Shaping an antibody against a cupin domain

Our target was a cupin type-2 domain-containing protein from unclassified Acidobacteriota, possibly just one domain of it.

Target sequence: MMLLMRIDRWDVRRDGPLSEAALQRKLQALGYQVTARTYSSGSASPTCTDSKERIEAVVHGLVKVSIDGEAAILTAGDVVYVPRGAVRRVEVVGTNSAHCLEAVYQTDEDEVA

Starting antibody Fv: VH: EVQLVESGGGLVQPGGSLRLSCAASGFTVSKYFIHWVRQAPGKGLEWVAGITISNGLTYYADSVKGRFTISADTSKNTAYLQMNSLRAEDTAVYYCARIDGSKGNAFAYWGQGTLVTVSS VL: DIQMTQSPSSLSASVGDRVTITCRASQDVSFFSAWYQQKPGKAPKLLISWDDELASGVPSRFSGSGSGTDFTLTISSLQPEDFATYYCQQYRSPPWTFGQGTKVEIK

Here is the predicted structure of the unmutated complex.
């Protein structure tokens, strides 16, 4: 059975004006640590898996996110949940770069001895 | 094993103050989103406050904003809820809760609760 | 604030019954919903998060469905230990809000 991708879209009436700071605050309110990442036009992340669940969010630009064989096109204000262990890839669509936020929990497992 | 143990509840007059403690074990309190959720007798659940020390962020329900302060002491691995200007409607069992951190950010771990009664 | 409205507020059922509880959010909460079980004198227990993801140790007879504004908790075959009060919750944005509860009683 295919898993449906969990995508949250920005709605100005619900969420207020969109900005990188506002999107970051939304993710932080969920308890995440947030870092920014910019993808060059024509680039793609390696296909990878991660031991931790994460959120991928788009500040501006157009990206195709693939998760366990399902894909969706995301743009400004879109947020997608990436389950722990899922096979994912992020590809920039079109001729412009994409600016994204990555959200991951900081856990005790992240401490370095 | 993750454990949360609340303490500091009791009987207090309206306008009084109490400080609740949530002693954590099995995890580092500064690395997780910690919440207080209350339940008035015979009623449903109401979120009260939350703290993420790592982000320096605190959150309050409108009903307690300006009266309650959530904090943590990392050296004691304990979160606190300072409750001032208490009202009868603050009477409730107060639970400390933590998010899962690996399977979403709903409240996966709960303490046993501590009763606060505000009555003259 | 996002209001979560559960229905029904209570129900009576027999062991083995299929039970369905619904929850409606006043705004789109996307996939940020959860369900909790609470027995008298005990803290709530997380059953489901992300609309349909079972928490560790929760029996497979519990399932979640829906997204956006309409969410459903289903117990496929009610067991004696399932008589409790159930709460939905949104955690998309603060303040985090719960439904008013649904009490499941033995018939």
């Amino acid at each position: 059975m295919m898993l449906l991708m969990r995508i949250d879209r920005w709605d100005v009436r619900r969420d207020g004006p969109l900005s990188e700071a506002a999107l970051q605050r939304k993710l932080q309110a969920l308890g995440y640590q947030v870092t920014a990442r910019t993808y060059s036009s024509g680039s793609a992340s390696p296909t990878c898996t991660d031991s931790k669940e994460r959120i991928e969010a788009v500040v501006h630009g157009l990206v195709k996110v693939s998760i366990d064989g399902e894909a969706a096109i995301l743009t400004a204000g879109d947020v997608v949940y990436v389950p722990r262990g899922a096979v994912r890839r992020v590809e920039v669509v079109g001729t412009n770069s994409a600016h994204c936020l990555e959200a991951v929990y900081q856990t005790d497992e992240d401490e370095v001895a | 094993e993750v454990q949360l143990v609340e303490s500091g509840g009791g009987l207090v007059q309206p306008g009084g103050s109490l400080r609740l403690s949530c002693a954590a074990s099995g995890f580092t309190v500064s690395k997780y989103f910690i919440h207080w959720v209350r339940q008035a007798p015979g009623k449903g659940l109401e979120w009260v406050a939350g703290i993420t020390i790592s982000n320096g962020l605190t959150y309050y329900a409108d009903s307690v904003k300006g009266r309650f302060t959530i904090s943590a002491d990392t050296s004691k691995n304990t979160a606190y809820l300072q409750m001032n200007s208490l009202r009868a409607e603050d009477t409730a069992v107060y639970y400390c809760a933590r998010i899962d951190g690996s399977k979403g950010n709903a409240f996966a771990y709960w303490g046993q609760g501590t009763l606060v009664t505000v009555s003259s | 604030d996002i209001q979560m409205t559960q229905s029904p507020s209570s129900l009576s059922a027999s062991v083995g019954d299929r039970v369905t509880i619904t929850c409606r959010a006043s705004q789109d909460v996307s996939f940020f919903s959860a369900w909790y079980q609470q027995k008298p004198g005990k803290a709530p227990k997380l059953l489901i998060s992300w609309d349909d993801e079972l928490a560790s140790g929760v029996p497979s007879r519990f399932s979640g469905s829906g997204s956006g504004t309409d969410f459903t908790l289903t117990i496929s075959s009610l067991q004696p230990e399932d008589f409790a009060t159930y709460y939905c919750q949104q955690y998309r944005s603060p303040p985090w809000t719960f439904g008013q509860g649904t009490k499941v009683e033995i018939k």

The site had two parts. The heavy chain mainly faced target residues 28 to 33 and the stretch from Tyr105 onward, while the light chain met the target's charged Arg6, Asp8, Arg14 and Asp15, along with Tyr81. Numbering runs sequentially along each chain. All structures and outcomes here were computed rather than measured, and real binding may differ.

Step 1. When it came to heavy-chain p.Gly26Asp + p.Phe27Leu, predicted binding got far worse. Both original residues only grazed target Asp108, and the variant had no reliable pose. The new aspartate may have repelled Asp108, or the replacements may have disturbed the loop's shape.

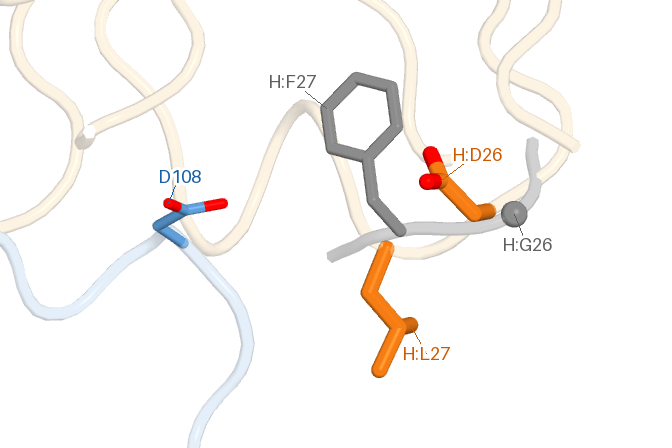
Heavy-chain p.Gly26Asp + p.Phe27Leu beside target Asp108, with old side chains gray, new ones orange and target residues blue. Throughout, dashed lines are the polar contacts of just the one model drawn; the discussion ignores those that don't recur across predictions.

Step 2. Heavy-chain p.Asn105Trp + light-chain p.Gln27Asp was likely, relative to the current lead, to be very detrimental to binding. The asparagine had packed against and hydrogen-bonded with target Leu30 and Tyr105, whereas the glutamine hardly reached target Arg14. No dependable pose emerged, perhaps because tryptophan was too bulky.

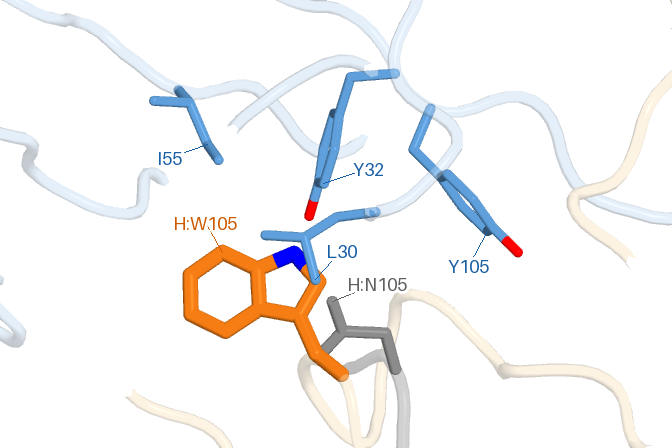
Heavy-chain p.Asn105Trp with target Leu30, Tyr32, Ile55 and Tyr105.

Step 3. The heavy-chain p.Lys31Ala + light-chain p.Ser30Thr variant was a much weaker predicted binder. The lysine had formed a salt bridge with target Glu111, and the serine a hydrogen bond with target Asp8. Alanine cannot pair charges, a plausible cost, though the variant's placement was too uncertain to tell.

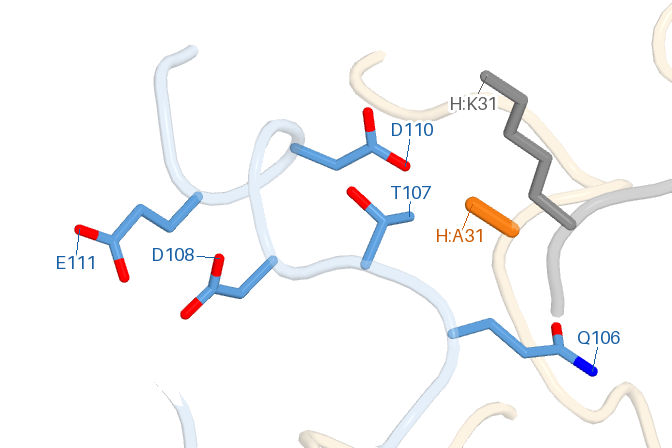
Heavy-chain p.Lys31Ala with target Gln106, Asp108, Asp110 and Glu111.

Step 4. With heavy-chain p.Ser54Leu + light-chain p.Asp28Gln, binding was expected to be poorer. Leucine lacked the hydroxyl that had bonded to target Gln33, and glutamine lacked the charge that had paired with target Arg14. Either loss could have mattered, and the pose was again uncertain.

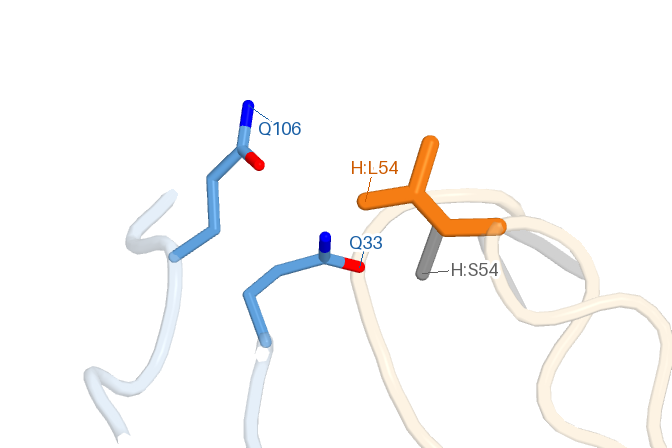
Heavy-chain p.Ser54Leu with target Gln33 and Gln106.

Step 5. As for heavy-chain p.Thr52Asn + p.Asn105Pro, predicted binding got better, and this became the current lead. Heavy-chain position 52 went from no steady contact to brushing target Gln28 and Gly31. Proline still packed against target Leu30 but gave up the asparagine's hydrogen bonds, and heavy-chain Asn55 lost one too. The contacts did not explain the gain, but proline may have stiffened CDR-H3 in a useful shape.

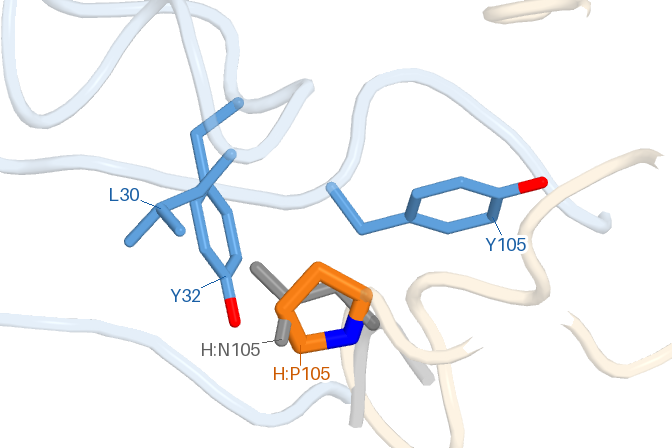
Heavy-chain p.Asn105Pro with target Leu30, Tyr32 and Tyr105.

Step 6. Heavy-chain p.Gly104Arg + light-chain p.Phe32Met was likely detrimental to binding. Arginine, like glycine, only skimmed target Glu53, forming no salt bridge. Methionine kept the contact with target Asp8 but traded Leu30 for Tyr81. Light-chain Ser30 and Phe31 both lost contacts with Asp8, suggesting a loosened CDR-L1.

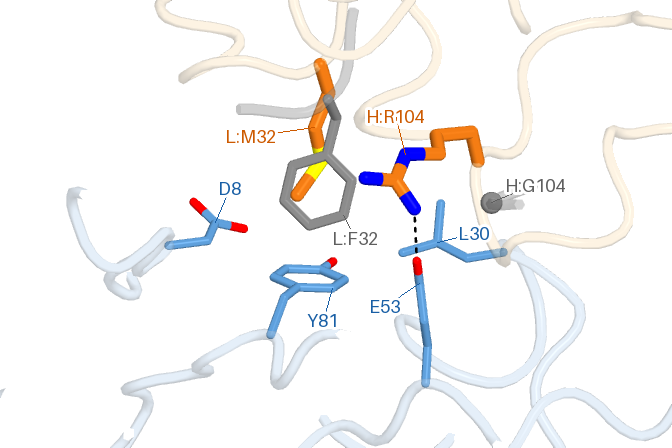
Light-chain p.Phe32Met + heavy-chain p.Gly104Arg with target Asp8, Leu30, Glu53 and Tyr81.

Step 7. The heavy-chain p.Phe33Ile + light-chain p.Pro94Leu variant was modelled as a far weaker binder. Both original residues had rested on target Ala29, and the phenylalanine also on Gly31. No trustworthy pose remained. Branched isoleucine may have fitted this shallow surface badly, or CDR-L3 may have needed its proline.

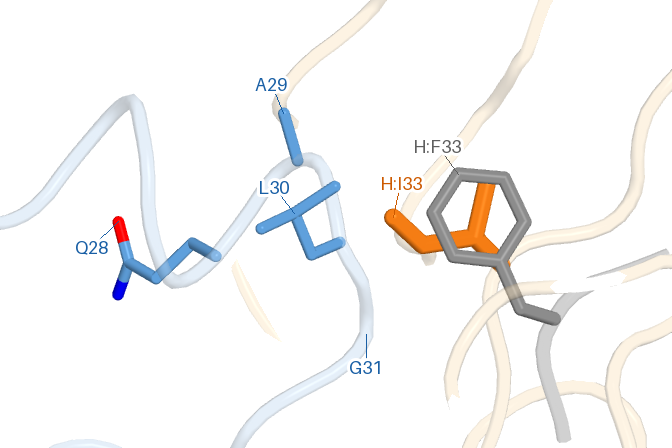
Heavy-chain p.Phe33Ile with target Gln28, Ala29, Leu30 and Gly31.

Step 8. Given heavy-chain p.Phe33Met + light-chain p.Ser93Glu, binding was likely to be better, and we carried both forward. Methionine covered target Ala29 and Gly31 as phenylalanine had, perhaps more adaptably. Glutamate replaced a serine with no steady contact and sat near the like charge of target Asp15, so the contacts offered no clear reason for the gain.

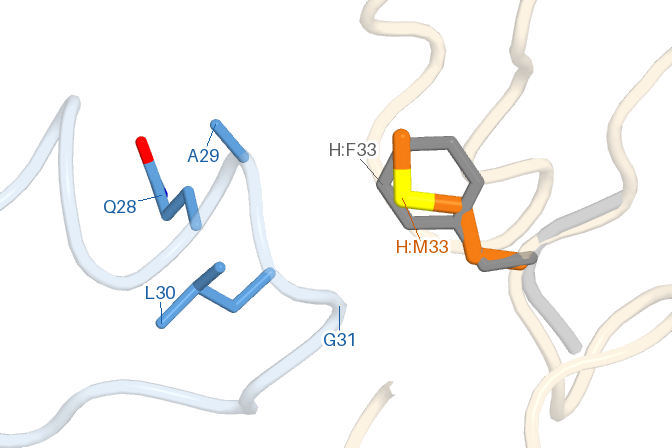
Heavy-chain p.Phe33Met with target Gln28, Ala29, Leu30 and Gly31.

Step 9. When it came to heavy-chain p.Asn52Arg + light-chain p.Glu53Ile, predicted binding improved, giving a new lead. Both old residues had made only glancing contacts. The longer arginine hydrogen-bonded to the backbone of target Gly31, and isoleucine packed against target Arg6, whose long stem suits a nonpolar neighbour. Either could have helped.

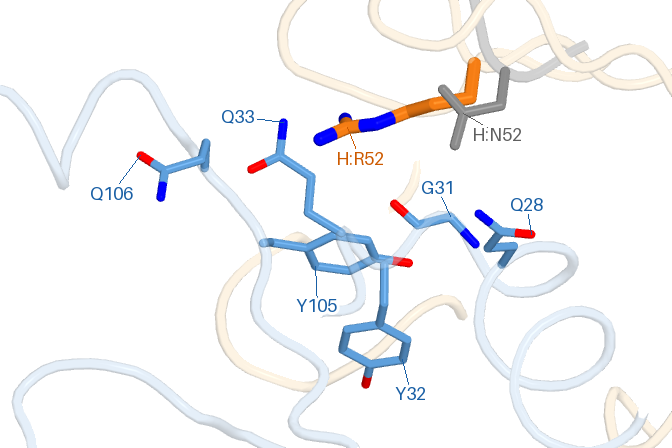
Heavy-chain p.Asn52Arg with target Gln28, Gly31, Tyr32 and Tyr105.

Step 10. Heavy-chain p.Ile99Ala + light-chain p.Trp96Phe was likely beneficial for binding, and both replacements stayed. Alanine still met target Tyr105, while light-chain position 96 shifted from target Ala29 to Leu30. Heavy-chain Lys31 gained packing against target Asp110 and Glu111, and heavy-chain Tyr32 a hydrogen bond to target Gln106. Smaller side chains may have let the surfaces settle closer.

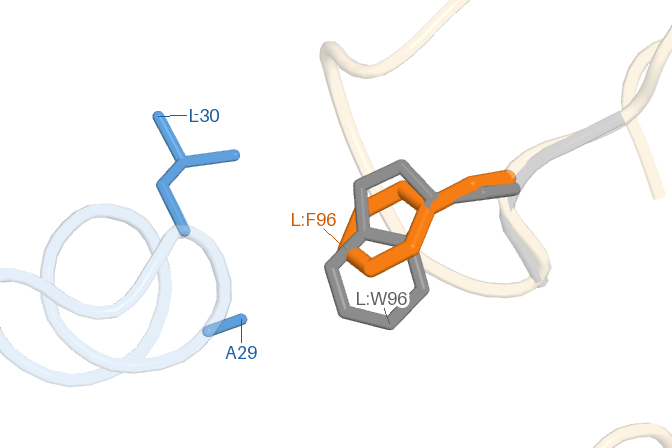
Light-chain p.Trp96Phe with target Ala29 and Leu30.

Step 11. The heavy-chain p.Gly104Tyr + p.Pro105Trp variant was a far weaker predicted binder than the current lead. Glycine's backbone bond to target Glu53 gave way to tyrosine packing on target Tyr81. Tryptophan left proline's seat on target Leu30 and Tyr32 and barely reached Glu53. Contacts with target Gln33, Tyr105 and Ile7 also went, as though the two rings had displaced the antibody.

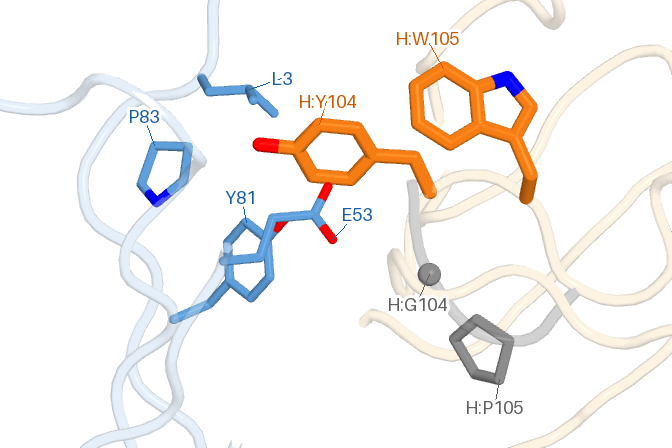
Heavy-chain p.Gly104Tyr + p.Pro105Trp with target Glu53, Tyr81 and Pro83, the old binder laid onto the new pose.

Step 12. With heavy-chain p.Tyr32Asp + p.Tyr59Glu, binding was expected to be poorer. Aspartate kept the hydrogen bond to target Gln106 but lost the ring's packing against target Tyr105 and Gln106. Glutamate exchanged packing on target Ala29 for a salt bridge with Arg25, while heavy-chain Arg52 lost a bridge to target Asp110. The new charges apparently could not make up for the rings.

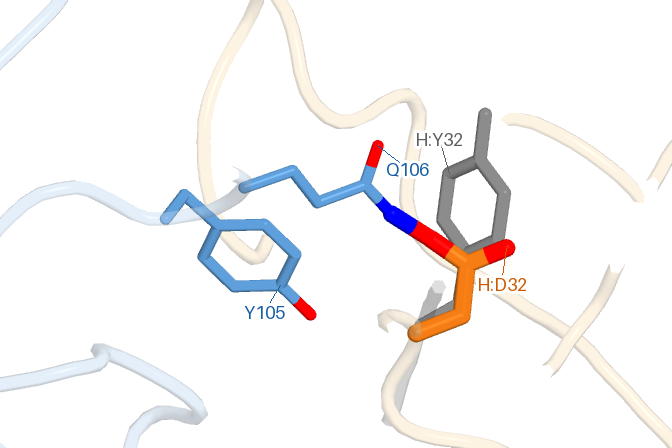
Heavy-chain p.Tyr32Asp with target Tyr105 and Gln106.

Step 13. As for heavy-chain p.Gly101Tyr + light-chain p.Phe96Trp, predicted binding got worse. Unlike the barely engaged glycine, tyrosine bonded to the backbone of target Leu30 and packed against target Gly31, Tyr32 and Tyr105. Tryptophan added target Ala29 to the Leu30 contact. Yet heavy-chain Lys31 lost its hold on target Gln106, Asp110 and Glu111, so central bulk may have cost contacts at the edge.

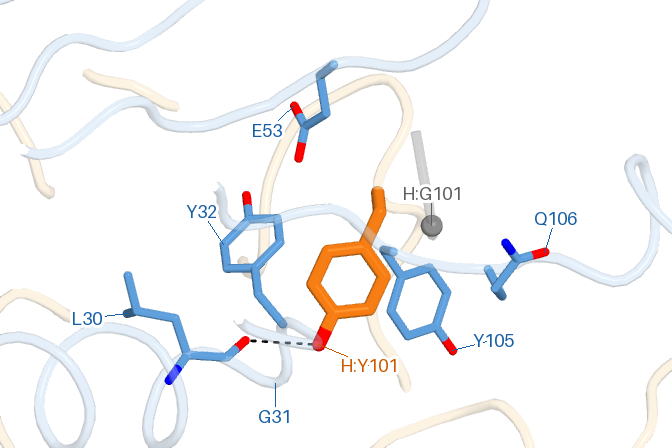
Heavy-chain p.Gly101Tyr with target Leu30, Gly31, Tyr32 and Tyr105.

Step 14. Heavy-chain p.Ser102Val + p.Pro105Phe was likely to be highly detrimental to binding. Valine, like serine, only brushed target Glu53, Tyr81 and Arg84, and phenylalanine kept proline's partners, target Leu30 and Tyr32. Heavy-chain Ser54 lost its bond to target Gln33, but the contacts hardly explained so large a drop.

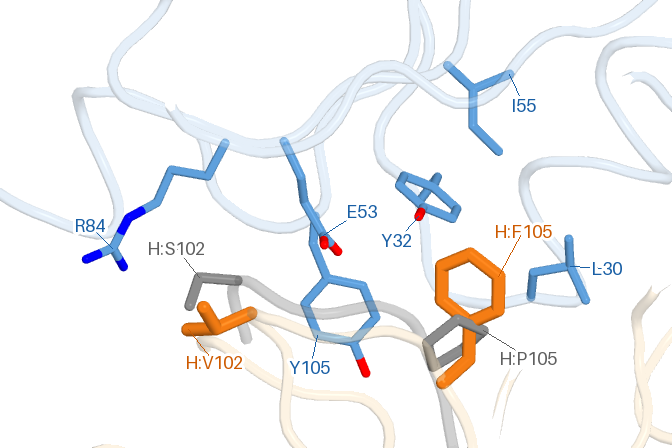
Heavy-chain p.Ser102Val + p.Pro105Phe with target Leu30, Tyr32, Glu53 and Arg84.

Step 15. The heavy-chain p.Pro105Ala + light-chain p.Glu93Tyr variant was computed to be a much weaker binder. Tyrosine replaced the charge clash at target Asp15 with a hydrogen bond and packed against target Arg14, Asp15 and Lys26. Alanine kept target Leu30 but lost target Tyr32, and heavy-chain bonds to target Gln106 disappeared. Since small and large substitutes had both accompanied steep drops, proline's rigidity may have been what counted.

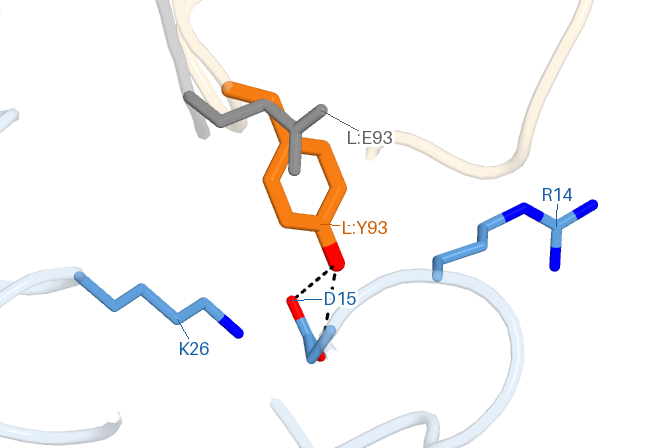
Light-chain p.Glu93Tyr with target Arg14, Asp15 and Lys26.

Step 16. Given heavy-chain p.Lys31Arg + light-chain p.Arg92Lys, binding was likely to be poorer. Heavy-chain position 31 left target Gln106, Asp110 and Glu111 for Thr107 and a salt bridge with Asp108, and heavy-chain Arg52 lost its bridge to Asp110. Light-chain Lys92 still bridged target Asp8 and Asp15 but no longer packed against Arg14 and Lys26. Shape evidently mattered alongside charge.

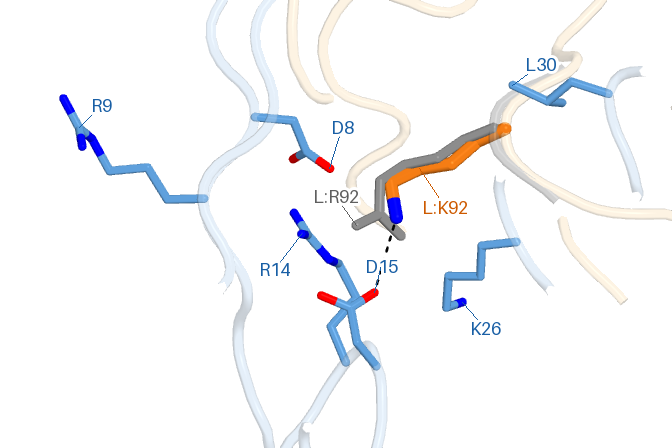
Light-chain p.Arg92Lys with target Asp8, Arg14, Asp15 and Lys26.

Step 17. When it came to light-chain p.Trp50Leu + p.Ile53Val, predicted binding stayed about where it was, and the current lead stood. Leucine kept tryptophan's backbone bond to target Arg6 and its packing on Arg6 and Tyr81, losing the hydrogen bond to Tyr81. Valine, shorter than isoleucine, barely reached Arg6. Nonpolar cover seemed largely sufficient here.

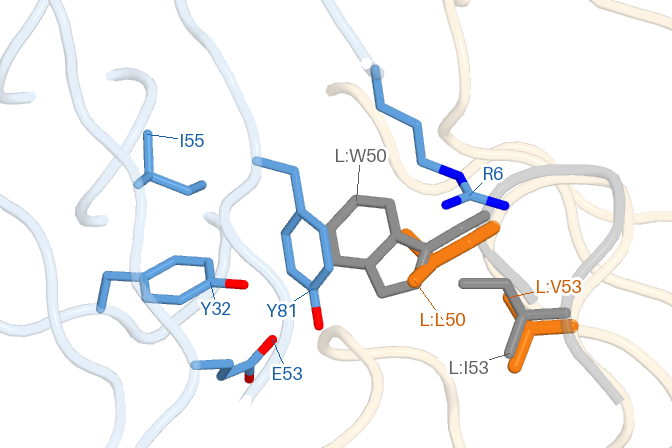
Light-chain p.Trp50Leu + p.Ile53Val with target Arg6 and Tyr81.

Step 18. Heavy-chain p.Thr28Ser + p.Gly104Arg was likely detrimental to binding. Serine lost threonine's faint touch on target Ala113. Arginine gave up glycine's backbone bond to target Glu53, which heavy-chain Lys103 took over. As in step 6, no salt bridge formed, and the loop may have needed glycine's backbone freedom.

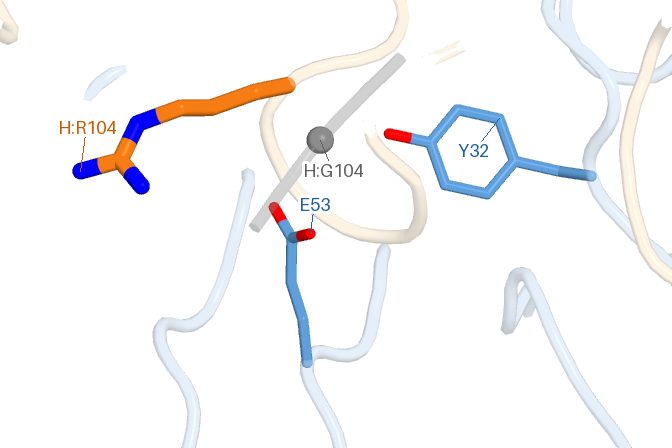
Heavy-chain p.Gly104Arg with target Tyr32 and Glu53.

The best design overall came from step 10, with a confidently modelled interface and far better predicted binding than the start. It carried heavy-chain p.Phe33Met + p.Thr52Arg + p.Ile99Ala + p.Asn105Pro and light-chain p.Glu53Ile + p.Ser93Glu + p.Trp96Phe.

Final design: VH: EVQLVESGGGLVQPGGSLRLSCAASGFTVSKYMIHWVRQAPGKGLEWVAGIRISNGLTYYADSVKGRFTISADTSKNTAYLQMNSLRAEDTAVYYCARADGSKGPAFAYWGQGTLVTVSS VL: DIQMTQSPSSLSASVGDRVTITCRASQDVSFFSAWYQQKPGKAPKLLISWDDILASGVPSRFSGSGSGTDFTLTISSLQPEDFATYYCQQYREPPFTFGQGTKVEIK

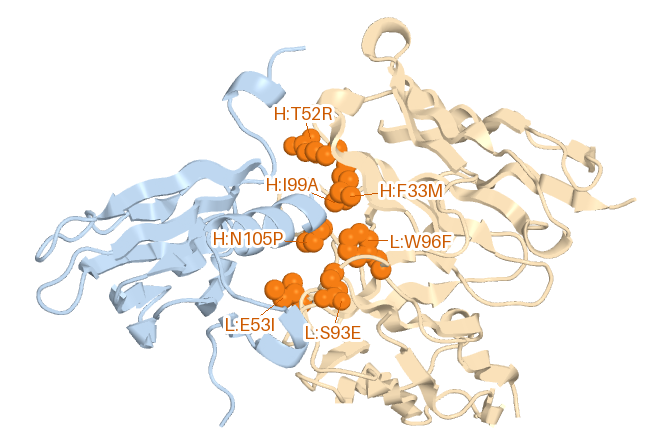
The whole final complex, with the target pale blue, the binder pale orange and side chains that differ from the start as orange spheres.

So what did this target want? Replacements always came in pairs, so each single preference is an inference. The predictions favored close nonpolar packing over target Ala29 to Tyr32, supplied by heavy-chain Met33, Tyr59 and Pro105 and light-chain Phe32, Pro94 and Phe96. Toward the target's acidic tail, they favored heavy-chain Lys31 and Arg52, with aromatic heavy-chain Tyr32 and small Ala99 against target Tyr105. Heavy-chain Ser54 offered a hydroxyl to target Gln33.

On the light chain, they favored Arg92 for target Asp8 and Asp15, Asp28 for target Arg14, and nonpolar side chains at positions 31, 50 and 53 around target Arg6, with some latitude in size at the last two. They disfavored bulk in place of heavy-chain Gly101 or Gly104, every tested substitute for heavy-chain Pro105, and trading the heavy-chain tyrosines at 32 and 59 for acids. A side chain's extra contacts were no guarantee of better predicted binding when its neighbours lost theirs.